# Antibody Fv variants against ribosomal protein L29

The starting design was an antibody Fv that sat across the helices and an adjoining loop of 50S ribosomal protein L29 from Acidobacteriota. All structures and binding outcomes here were computed, and none was measured experimentally.

Target sequence: MAFMGGSAYAMANSLTDGYILPSPVNLKRLTTEELRELQFEVEKLLRDLRGIIPDQADSLALQKRNQRLMRLQQALSVIASFASLRARGRA

Starting design: VH: QVQLLESGGKLVKPGGSLRLSCAASGFTISDHRMIWIRQAPGKGLEWISYIHEYVNAAIYADSLMGRFTISRDNAKNSLYLQMNSLRTEDTAVYYCARVDIIPVSKYRRYEYIGHWGQGTLVTVSS VL: DIVMTQSPLSLPVTPGEPASISCRSSQSLVSSYGNSYLEWYLQKPGQSPQLLIYLASNRASGVPDRFSGSGSGTDFTLKISRVEAEDAGVYYCMQDLYLLGTFGGGTKVEIK

Folding the sequences together gives this model.
Amino acid sequence: MAFMGGSAYAMANSLTDGYILPSPVNLKRLTTEELRELQFEVEKLLRDLRGIIPDQADSLALQKRNQRLMRLQQALSVIASFASLRARGRA
Amino acid sequence: QVQLLESGGKLVKPGGSLRLSCAASGFTISDHRMIWIRQAPGKGLEWISYIHEYVNAAIYADSLMGRFTISRDNAKNSLYLQMNSLRTEDTAVYYCARVDIIPVSKYRRYEYIGHWGQGTLVTVSS
Amino acid sequence: DIVMTQSPLSLPVTPGEPASISCRSSQSLVSSYGNSYLEWYLQKPGQSPQLLIYLASNRASGVPDRFSGSGSGTDFTLKISRVEAEDAGVYYCMQDLYLLGTFGGGTKVEIK
Repeated sequence: MAFMGGSAYAMANSLTDGYILPSPVNLKRLTTEELRELQFEVEKLLRDLRGIIPDQADSLALQKRNQRLMRLQQALSVIASFASLRARGRA
Repeated sequence: QVQLLESGGKLVKPGGSLRLSCAASGFTISDHRMIWIRQAPGKGLEWISYIHEYVNAAIYADSLMGRFTISRDNAKNSLYLQMNSLRTEDTAVYYCARVDIIPVSKYRRYEYIGHWGQGTLVTVSS
Repeated sequence: DIVMTQSPLSLPVTPGEPASISCRSSQSLVSSYGNSYLEWYLQKPGQSPQLLIYLASNRASGVPDRFSGSGSGTDFTLKISRVEAEDAGVYYCMQDLYLLGTFGGGTKVEIK
């Protein structure tokens, strides 16, 4: 099994929480199809997270949300670039 | 008031390059997710790319990756689309757009494409 | 990639009659939290698109109640209970769960 954590969903959550970093080392073990699955799971998590706003008085929840958003945005950029370059290199 | 004004669309030859600009007024461009969308003649809308607020992280349509680059100049409050290796199928009206927010409840907001520019026409033809 | 399929492509309508537009997604648009991220936009001639419906069924502010959206998952419908002259234009569904968002091919509503 190539996904860290056993599934695309689990790997996407590990990226969100900072347990793993988005890098070519972590992505090269995934097939093109698996990269697409990971990209979809990261996109889904990002979309939901952008729509959920903690109580503005809860500064710790706001900071945690901003941190998770930043991790997802960075991960998505790296995953999408890696997947696209691989696909074009094989065409 | 929020306004987006695209410019730079013109006739170019296949294989050529072109840079589109989008001047923003009434808001700070770095505070919003910004997107490029195009519409080929007689066709529907196609999302090209976006750039995240506050950072320069960008996402592209897979078919355009490596040819198109979205960027932002915060000092000029402007968004750009650099287009290289242009093909005839890139002929379209190109729109700059801003993501806006609907406050759904105390703890929920919804993001949507709320402000669009008027578009700028790019024609790629021999 | 996600494919959004709209039907019909063209819809001539007599004023005062109902209209119905179908949108189908190649993948489920249901998020982990149960929302269907499907939007409807109307592009009137010479204008930019405007949001009508978000989250499959919610009317955006200022949208008349003759517009209603329904469906979840992969199959969605926009209904106009009594079409008026100002409703003419091209209607697009758009999935907004996955990046980049994906528009349907459009449905041109023409008033006869």

Numbering is sequential along each chain rather than following an antibody scheme. Binder residues are marked heavy or light, and all others belong to the target.

The Fv surrounded target R47: light E39 and light D96 formed salt bridges with it, while light Y37 and heavy Y110 lay against it. Heavy E53 and heavy E111 paired with target R50, and CDR-H3 made backbone hydrogen bonds to the target loop at G51 and I53. CDR-L1 met target D48, CDR-L3 covered F40, E43 and K44, and heavy H52 rested on Q73. This Fv served as the first working design, the reference for each mutant until a better one replaced it.

## Light Y37K

Predicted affinity following light Y37K turned out lower. The CDR-L1 tyrosine had packed against target R47 and hydrogen-bonded to D48. Lysine did neither and placed a positive charge beside R47. The pose shifted, and heavy Y110 also lost hold of that arginine. Repulsion and the missing ring probably both contributed, and the change was dropped.

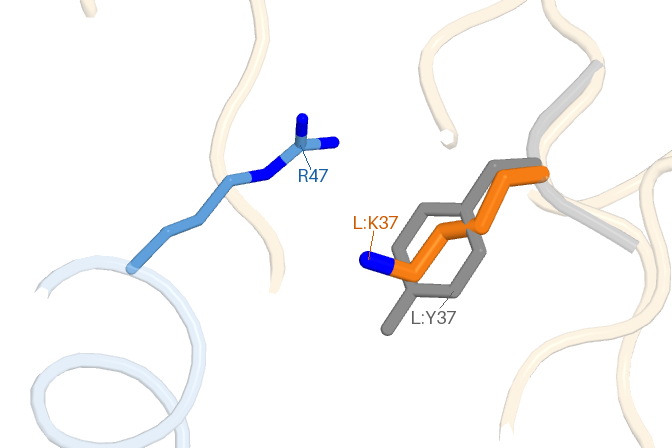
Light Y37K beside target R47, with the old binder laid onto the new pose, the old side chain in gray, the new in orange and the target residue in blue. Dashes in these pictures mark polar contacts in a single prediction; the text goes by what most predictions agree on, which may be fewer bonds.

## Light D96Y

Light D96Y made predicted binding weaker. Tyrosine at this CDR-L3 position kept the backbone hydrogen bond to target R47 and lay against the arginine, but could not replace the salt bridge. Heavy Y110 lost its R47 contacts too. Packing appeared to be a poor substitute for a complementary charge, and the aspartate stayed.

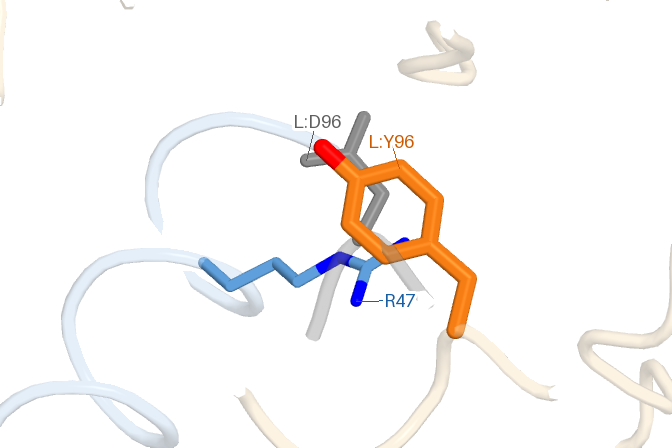
Light D96Y beside target R47.

## Heavy I59M

Introduced into this binder, heavy I59M was an improvement for predicted binding. The CDR-H2 isoleucine had only grazed target A80, and methionine found no consistent partner. Elsewhere, light Y33 gained a backbone hydrogen bond to target D48, while heavy E53 lost its salt bridge with R50. These contacts did not clearly explain the gain. The mutant became the working design.

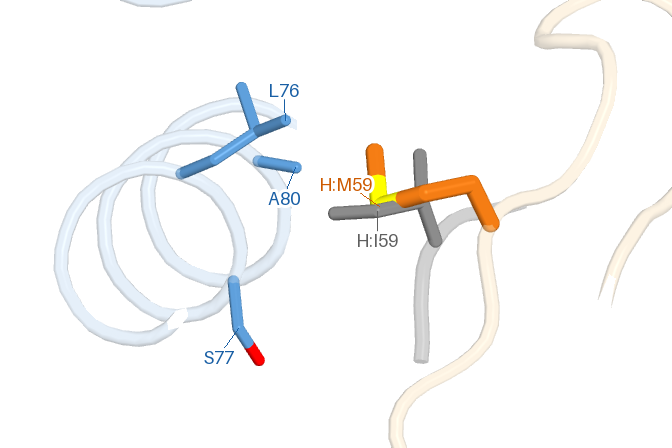
Heavy I59M with target L76, S77 and A80.

## Heavy H52F

Heavy H52F was predicted to favor complex formation. Histidine at this CDR-H2 position had rested on target Q73, whereas phenylalanine reached L46 as well. Heavy M59 now settled against target A80, and heavy M65 against R88. A larger, nonpolar ring plausibly suited the leucine side chain better than the polar imidazole had. The change joined heavy I59M in the working design.

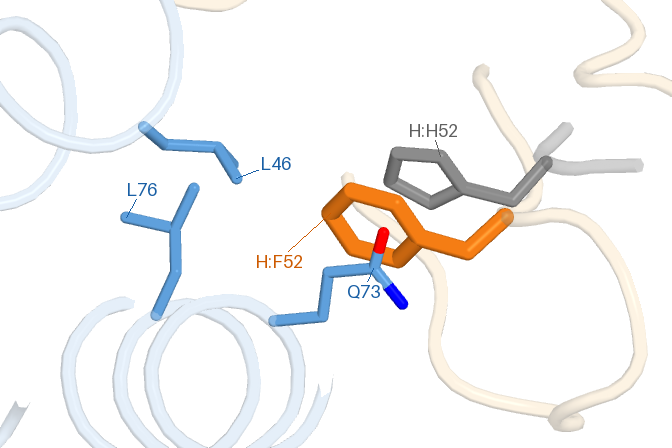
Heavy H52F with target L46, Q73 and L76.

## Heavy V55I / light S32K

With heavy V55I / light S32K, the modelled hold on the target was neither tighter nor looser. Both original residues had made only glancing contact in the working design. Heavy I55 reached target M70, and light K32 packed against and hydrogen-bonded to Y9. Losses elsewhere, including the bond from light Y33 to target D48, may have offset these additions. Neither change was kept.

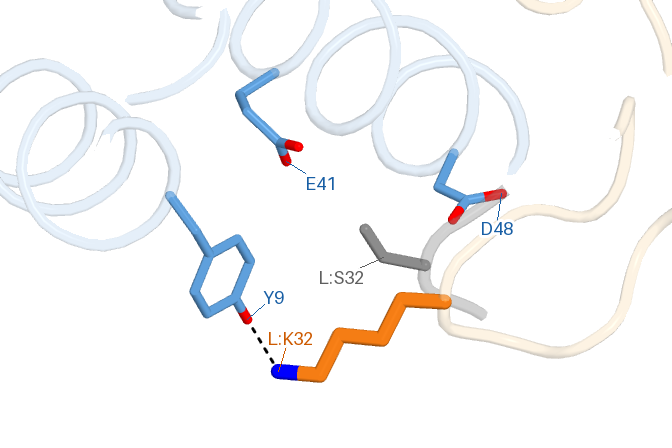
Light S32K with target Y9, E41 and D48.

## Heavy F52Y / light L97F

The heavy F52Y / light L97F mutant was predicted to underperform the working design by a wide margin. Heavy Y52 kept target L46, exchanged Q73 for R50 and L76, and hydrogen-bonded to E43. In CDR-L3, light L97 had lain against target K44 and R47, but phenylalanine made no lasting contact. Heavy Y107 also lost its packing on the target loop. Either the added hydroxyl or the loss of the leucine could have been responsible, and both changes were discarded.

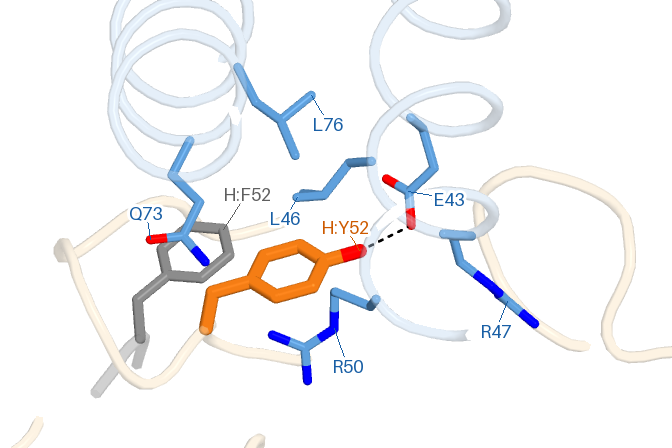
Heavy F52Y among target E43, L46, R47, R50, Q73 and L76.

## Light S31Y/L97Y

Computed affinity following light S31Y/L97Y was about unchanged. Light S31 had hydrogen-bonded to target D48, and its replacement packed against K44 and R47 instead. Those had been the partners of light L97, which as a tyrosine moved to target F40. One ring may therefore have covered the surface that the other vacated. The working design stayed as it was.

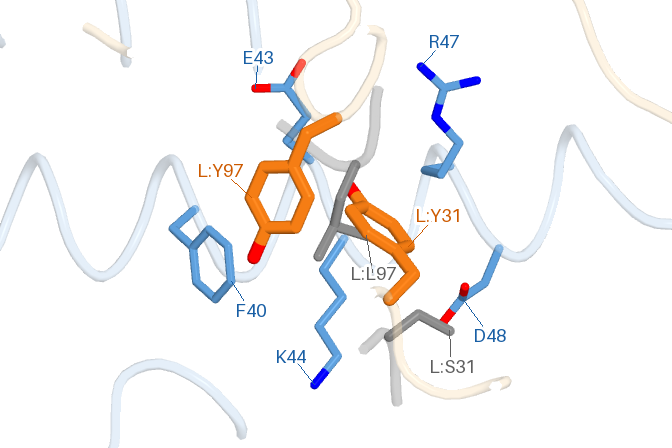
Light S31Y/L97Y with target F40, E43, K44, R47 and D48.

## Light Y37W

Light Y37W made modelled binding weaker. Tryptophan still lay against target R47 but lost the hydrogen bond to D48. Heavy Y110 also lost its hydrogen bond to R47, although heavy E111 gained a salt bridge there. Together with the lysine result, this suggested that the site favored tyrosine's combination of a modest ring and a hydroxyl able to reach D48. Tyrosine was retained.

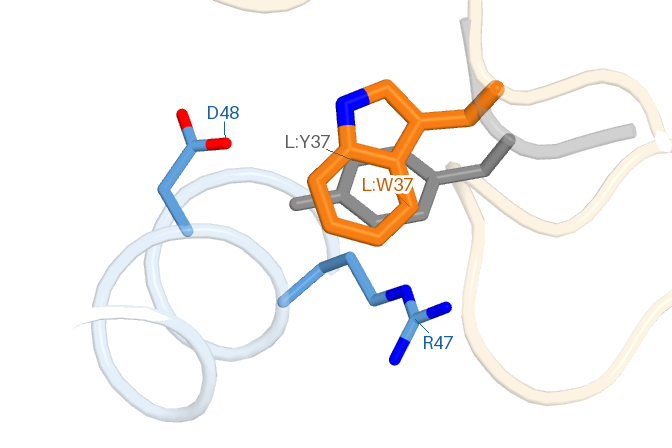
Light Y37W with target R47 and D48.

## Heavy F52Y/R109F

Introduced together, heavy F52Y/R109F were neutral for predicted binding. Heavy Y52 kept target Q73 and traded L46 for R50. In CDR-H3, heavy F109 preserved the backbone bond to target G51 and the packing on I53. It gave up the arginine's hydrogen bond to the R50 backbone, but also removed a positive charge near target R65, so the effects may have balanced. The pair was not kept, though it showed that tyrosine at heavy 52 could be tolerated in some settings.

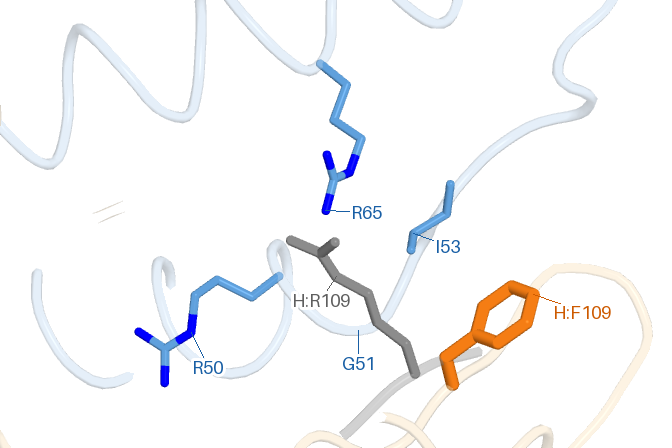
Heavy R109F with target R50, G51, I53 and R65.

## Heavy E111Y / light Y98N

Heavy E111Y / light Y98N was predicted to strongly disfavor complex formation. Heavy Y111 still touched target R50, but lacked the glutamate's salt bridge to it and the backbone bond to R47. Light Y98 had spread across target F40, E43 and K44, whereas the smaller asparagine scarcely reached E43. A charge pair and a broad packing surface disappeared together, so their shares of the loss could not be separated. Both changes were dropped.

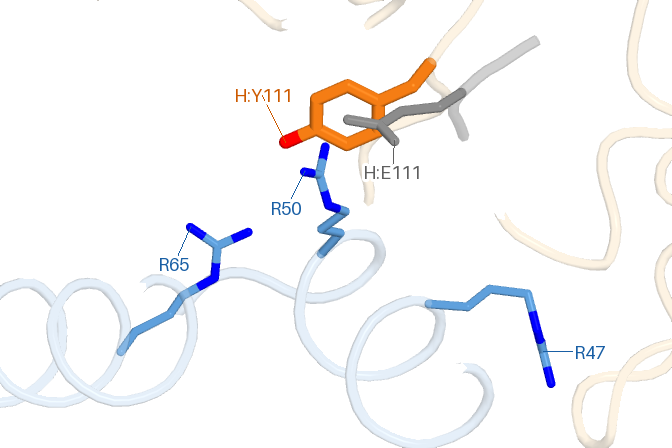
Heavy E111Y with target R47, R50 and R65.

## Light D96Y on the heavy H52F/I59M background

When light D96Y was made in the updated working design, the predicted hold on the target was much looser. As before, tyrosine kept the backbone bond to target R47 but replaced the salt bridge with packing, and heavy Y110 lost its R47 contacts. A new hydrogen bond from light S32 to target D48 did not make up the difference. Setbacks on two backgrounds pointed to a need for the negative charge, and the aspartate stayed.

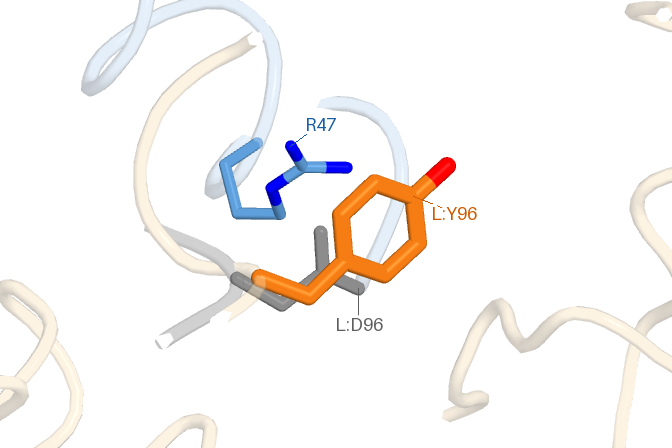
Light D96Y next to target R47.

## Heavy Y107N/R108P

The heavy Y107N/R108P mutant fell far short of the working design in predicted binding. Heavy Y107 had paired backbone to backbone with target I53 and rested on P54 and D55, and asparagine maintained none of this. Heavy 108 made little contact as either arginine or proline. Proline restricts backbone geometry and may have bent CDR-H3 away from its pairing, although it was not tested alone. The pair was discarded.

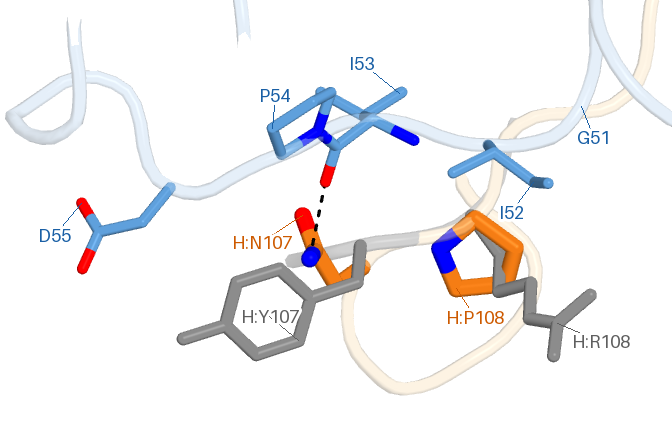
Heavy Y107N/R108P along target G51, I52, I53, P54 and D55.

## Heavy Y107E / light L99V

Predicted affinity following heavy Y107E / light L99V turned out about the same. Heavy E107 lost the ring's packing on target P54 and D55 but kept the backbone bond to I53. Light V99 still touched target E43 and L76, without the leucine's backbone bond to E43. Set beside the previous mutant, this suggested that backbone pairing at heavy 107 mattered more than the aromatic side chain. Neither change was carried forward.

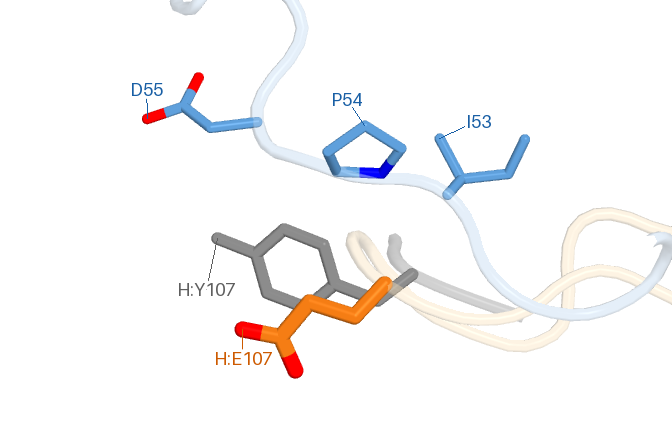
Heavy Y107E with target I53, P54 and D55.

## Heavy A57N

Heavy A57N made no real difference to computed binding. The CDR-H2 alanine had only brushed target Q73 and S77. Asparagine added a hydrogen bond to S77, while heavy M65 lost its backbone bond to target R88. A new polar contact often does little more than replace bonds to water, which may have been the case here. Alanine was retained.

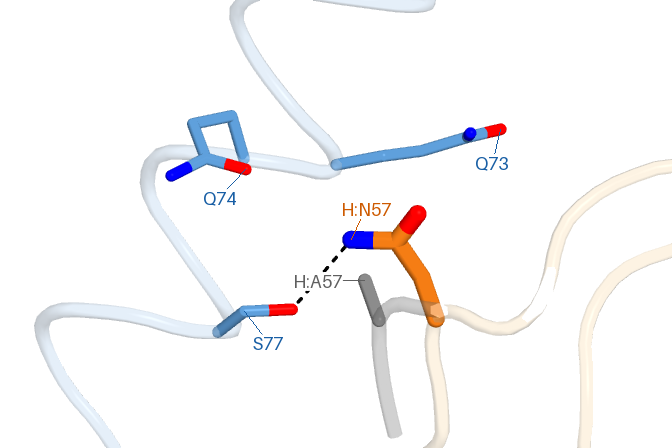
Heavy A57N with target Q73, Q74 and S77.

## Light Y98Q/L99I

Introduced into the working design, light Y98Q/L99I improved predicted binding. Light Q98 lost the tyrosine's contact with target K44, but still packed against F40 and E43 and added a hydrogen bond to E43. Light I99 kept the same contacts as leucine. Elsewhere, heavy Y54 gained packing on target L69, heavy V55 on Q73 and light L97 on F40, while heavy F52 left L46. Glutamine may have offered reach that asparagine lacked, but neither change was isolated. Both were carried forward.

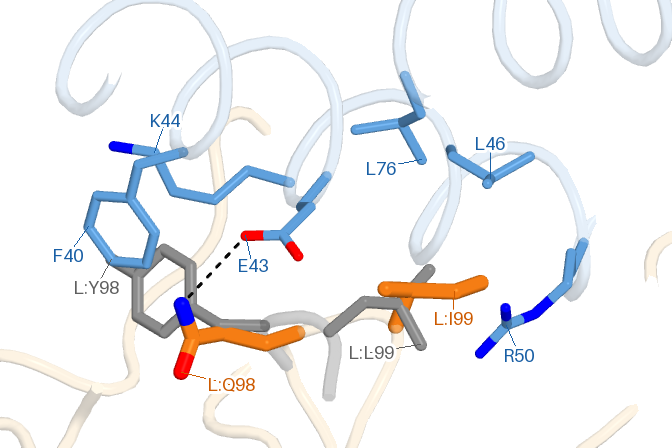
Light Y98Q/L99I with target F40, E43, K44, L46, R50 and L76.

## Light E39R

Light E39R was predicted to disfavor complex formation sharply. The CDR-L1 glutamate had formed a salt bridge with target R47, and arginine put a like charge in its place. Heavy Y54 and heavy V55 lost their packing on target L69 and Q73, although heavy E53 regained its salt bridge with R50. Turning attraction into repulsion at R47 was the likeliest cause, and the change was dropped.

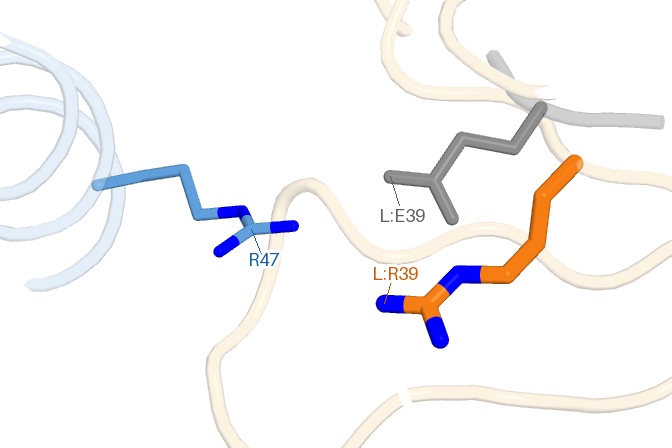
Light E39R beside target R47.

## Heavy E53M / light I99Y

With heavy E53M / light I99Y, the modelled hold on the target was looser. Heavy E53 had hydrogen-bonded to target Q73, which methionine only skimmed. Light Y99 kept target L76 and reached L46, but lost both the packing and the backbone bond at E43. The added nonpolar contact apparently did not repay the lost polar ones, though either change could have dominated. Neither was kept.

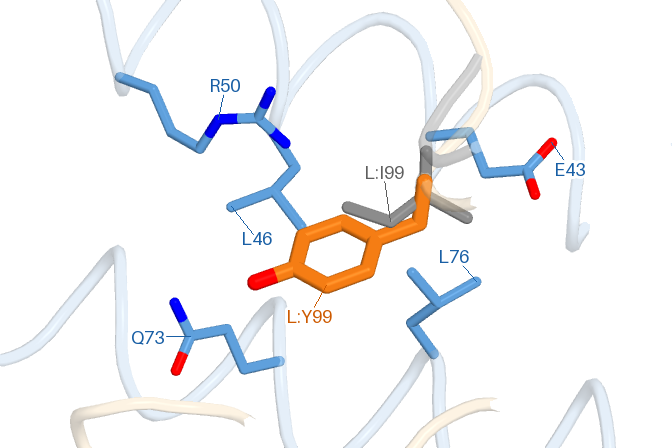
Light I99Y with target E43, L46, R50, Q73 and L76.

## Final design: heavy H52F/I59M and light Y98Q/L99I

The best design carried heavy H52F/I59M and light Y98Q/L99I. Its predicted binding was far better than that of the starting Fv, and its interface was modelled with confidence.

Final design: VH: QVQLLESGGKLVKPGGSLRLSCAASGFTISDHRMIWIRQAPGKGLEWISYIFEYVNAAMYADSLMGRFTISRDNAKNSLYLQMNSLRTEDTAVYYCARVDIIPVSKYRRYEYIGHWGQGTLVTVSS VL: DIVMTQSPLSLPVTPGEPASISCRSSQSLVSSYGNSYLEWYLQKPGQSPQLLIYLASNRASGVPDRFSGSGSGTDFTLKISRVEAEDAGVYYCMQDLQILGTFGGGTKVEIK

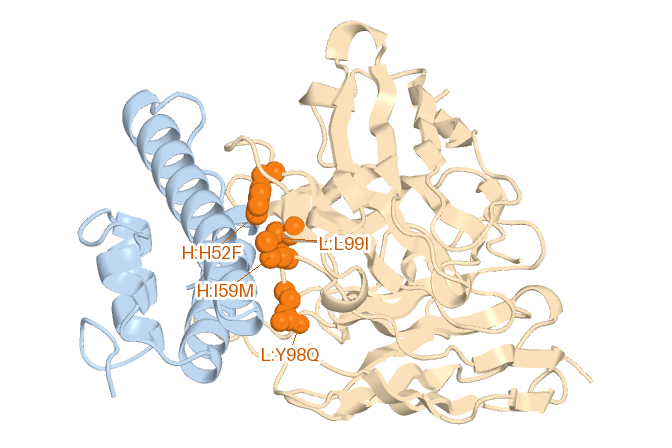
The whole final complex, with the target in pale blue, the binder in pale orange and the side chains that differ from the start as orange spheres.

## What the predictions favored

The predictions favored an acidic and aromatic surround for target R47, with carboxylates at light 39 and light 96 and a tyrosine at light 37 that also reached D48. Heavy Y110 completed this site, although its contacts were lost in some neutral mutants too. Nearby, heavy E111 supplied the countercharge for target R50. Along the target loop, heavy 107 and heavy 109 accepted other side chains in mutants that preserved the backbone bonds to I53 and G51.

The gains came around this core. In CDR-H2, the favored side chains were nonpolar, with heavy F52 ending up against target Q73, L76 and S77, and heavy M59 against L76 and A80. In CDR-L3, the favored pair was a hydrogen-bonding glutamine at light 98 and a branched aliphatic residue at light 99, both engaging target E43.

The clearest things to avoid were a positive charge beside target R47, a ring in place of its salt-bridge partner at light 96, and a larger ring at light 37. On the less certain evidence of paired changes, the predictions also argued against removing the acid at heavy 111, placing proline in the paired stretch of CDR-H3, and giving up the CDR-L3 packing on target E43.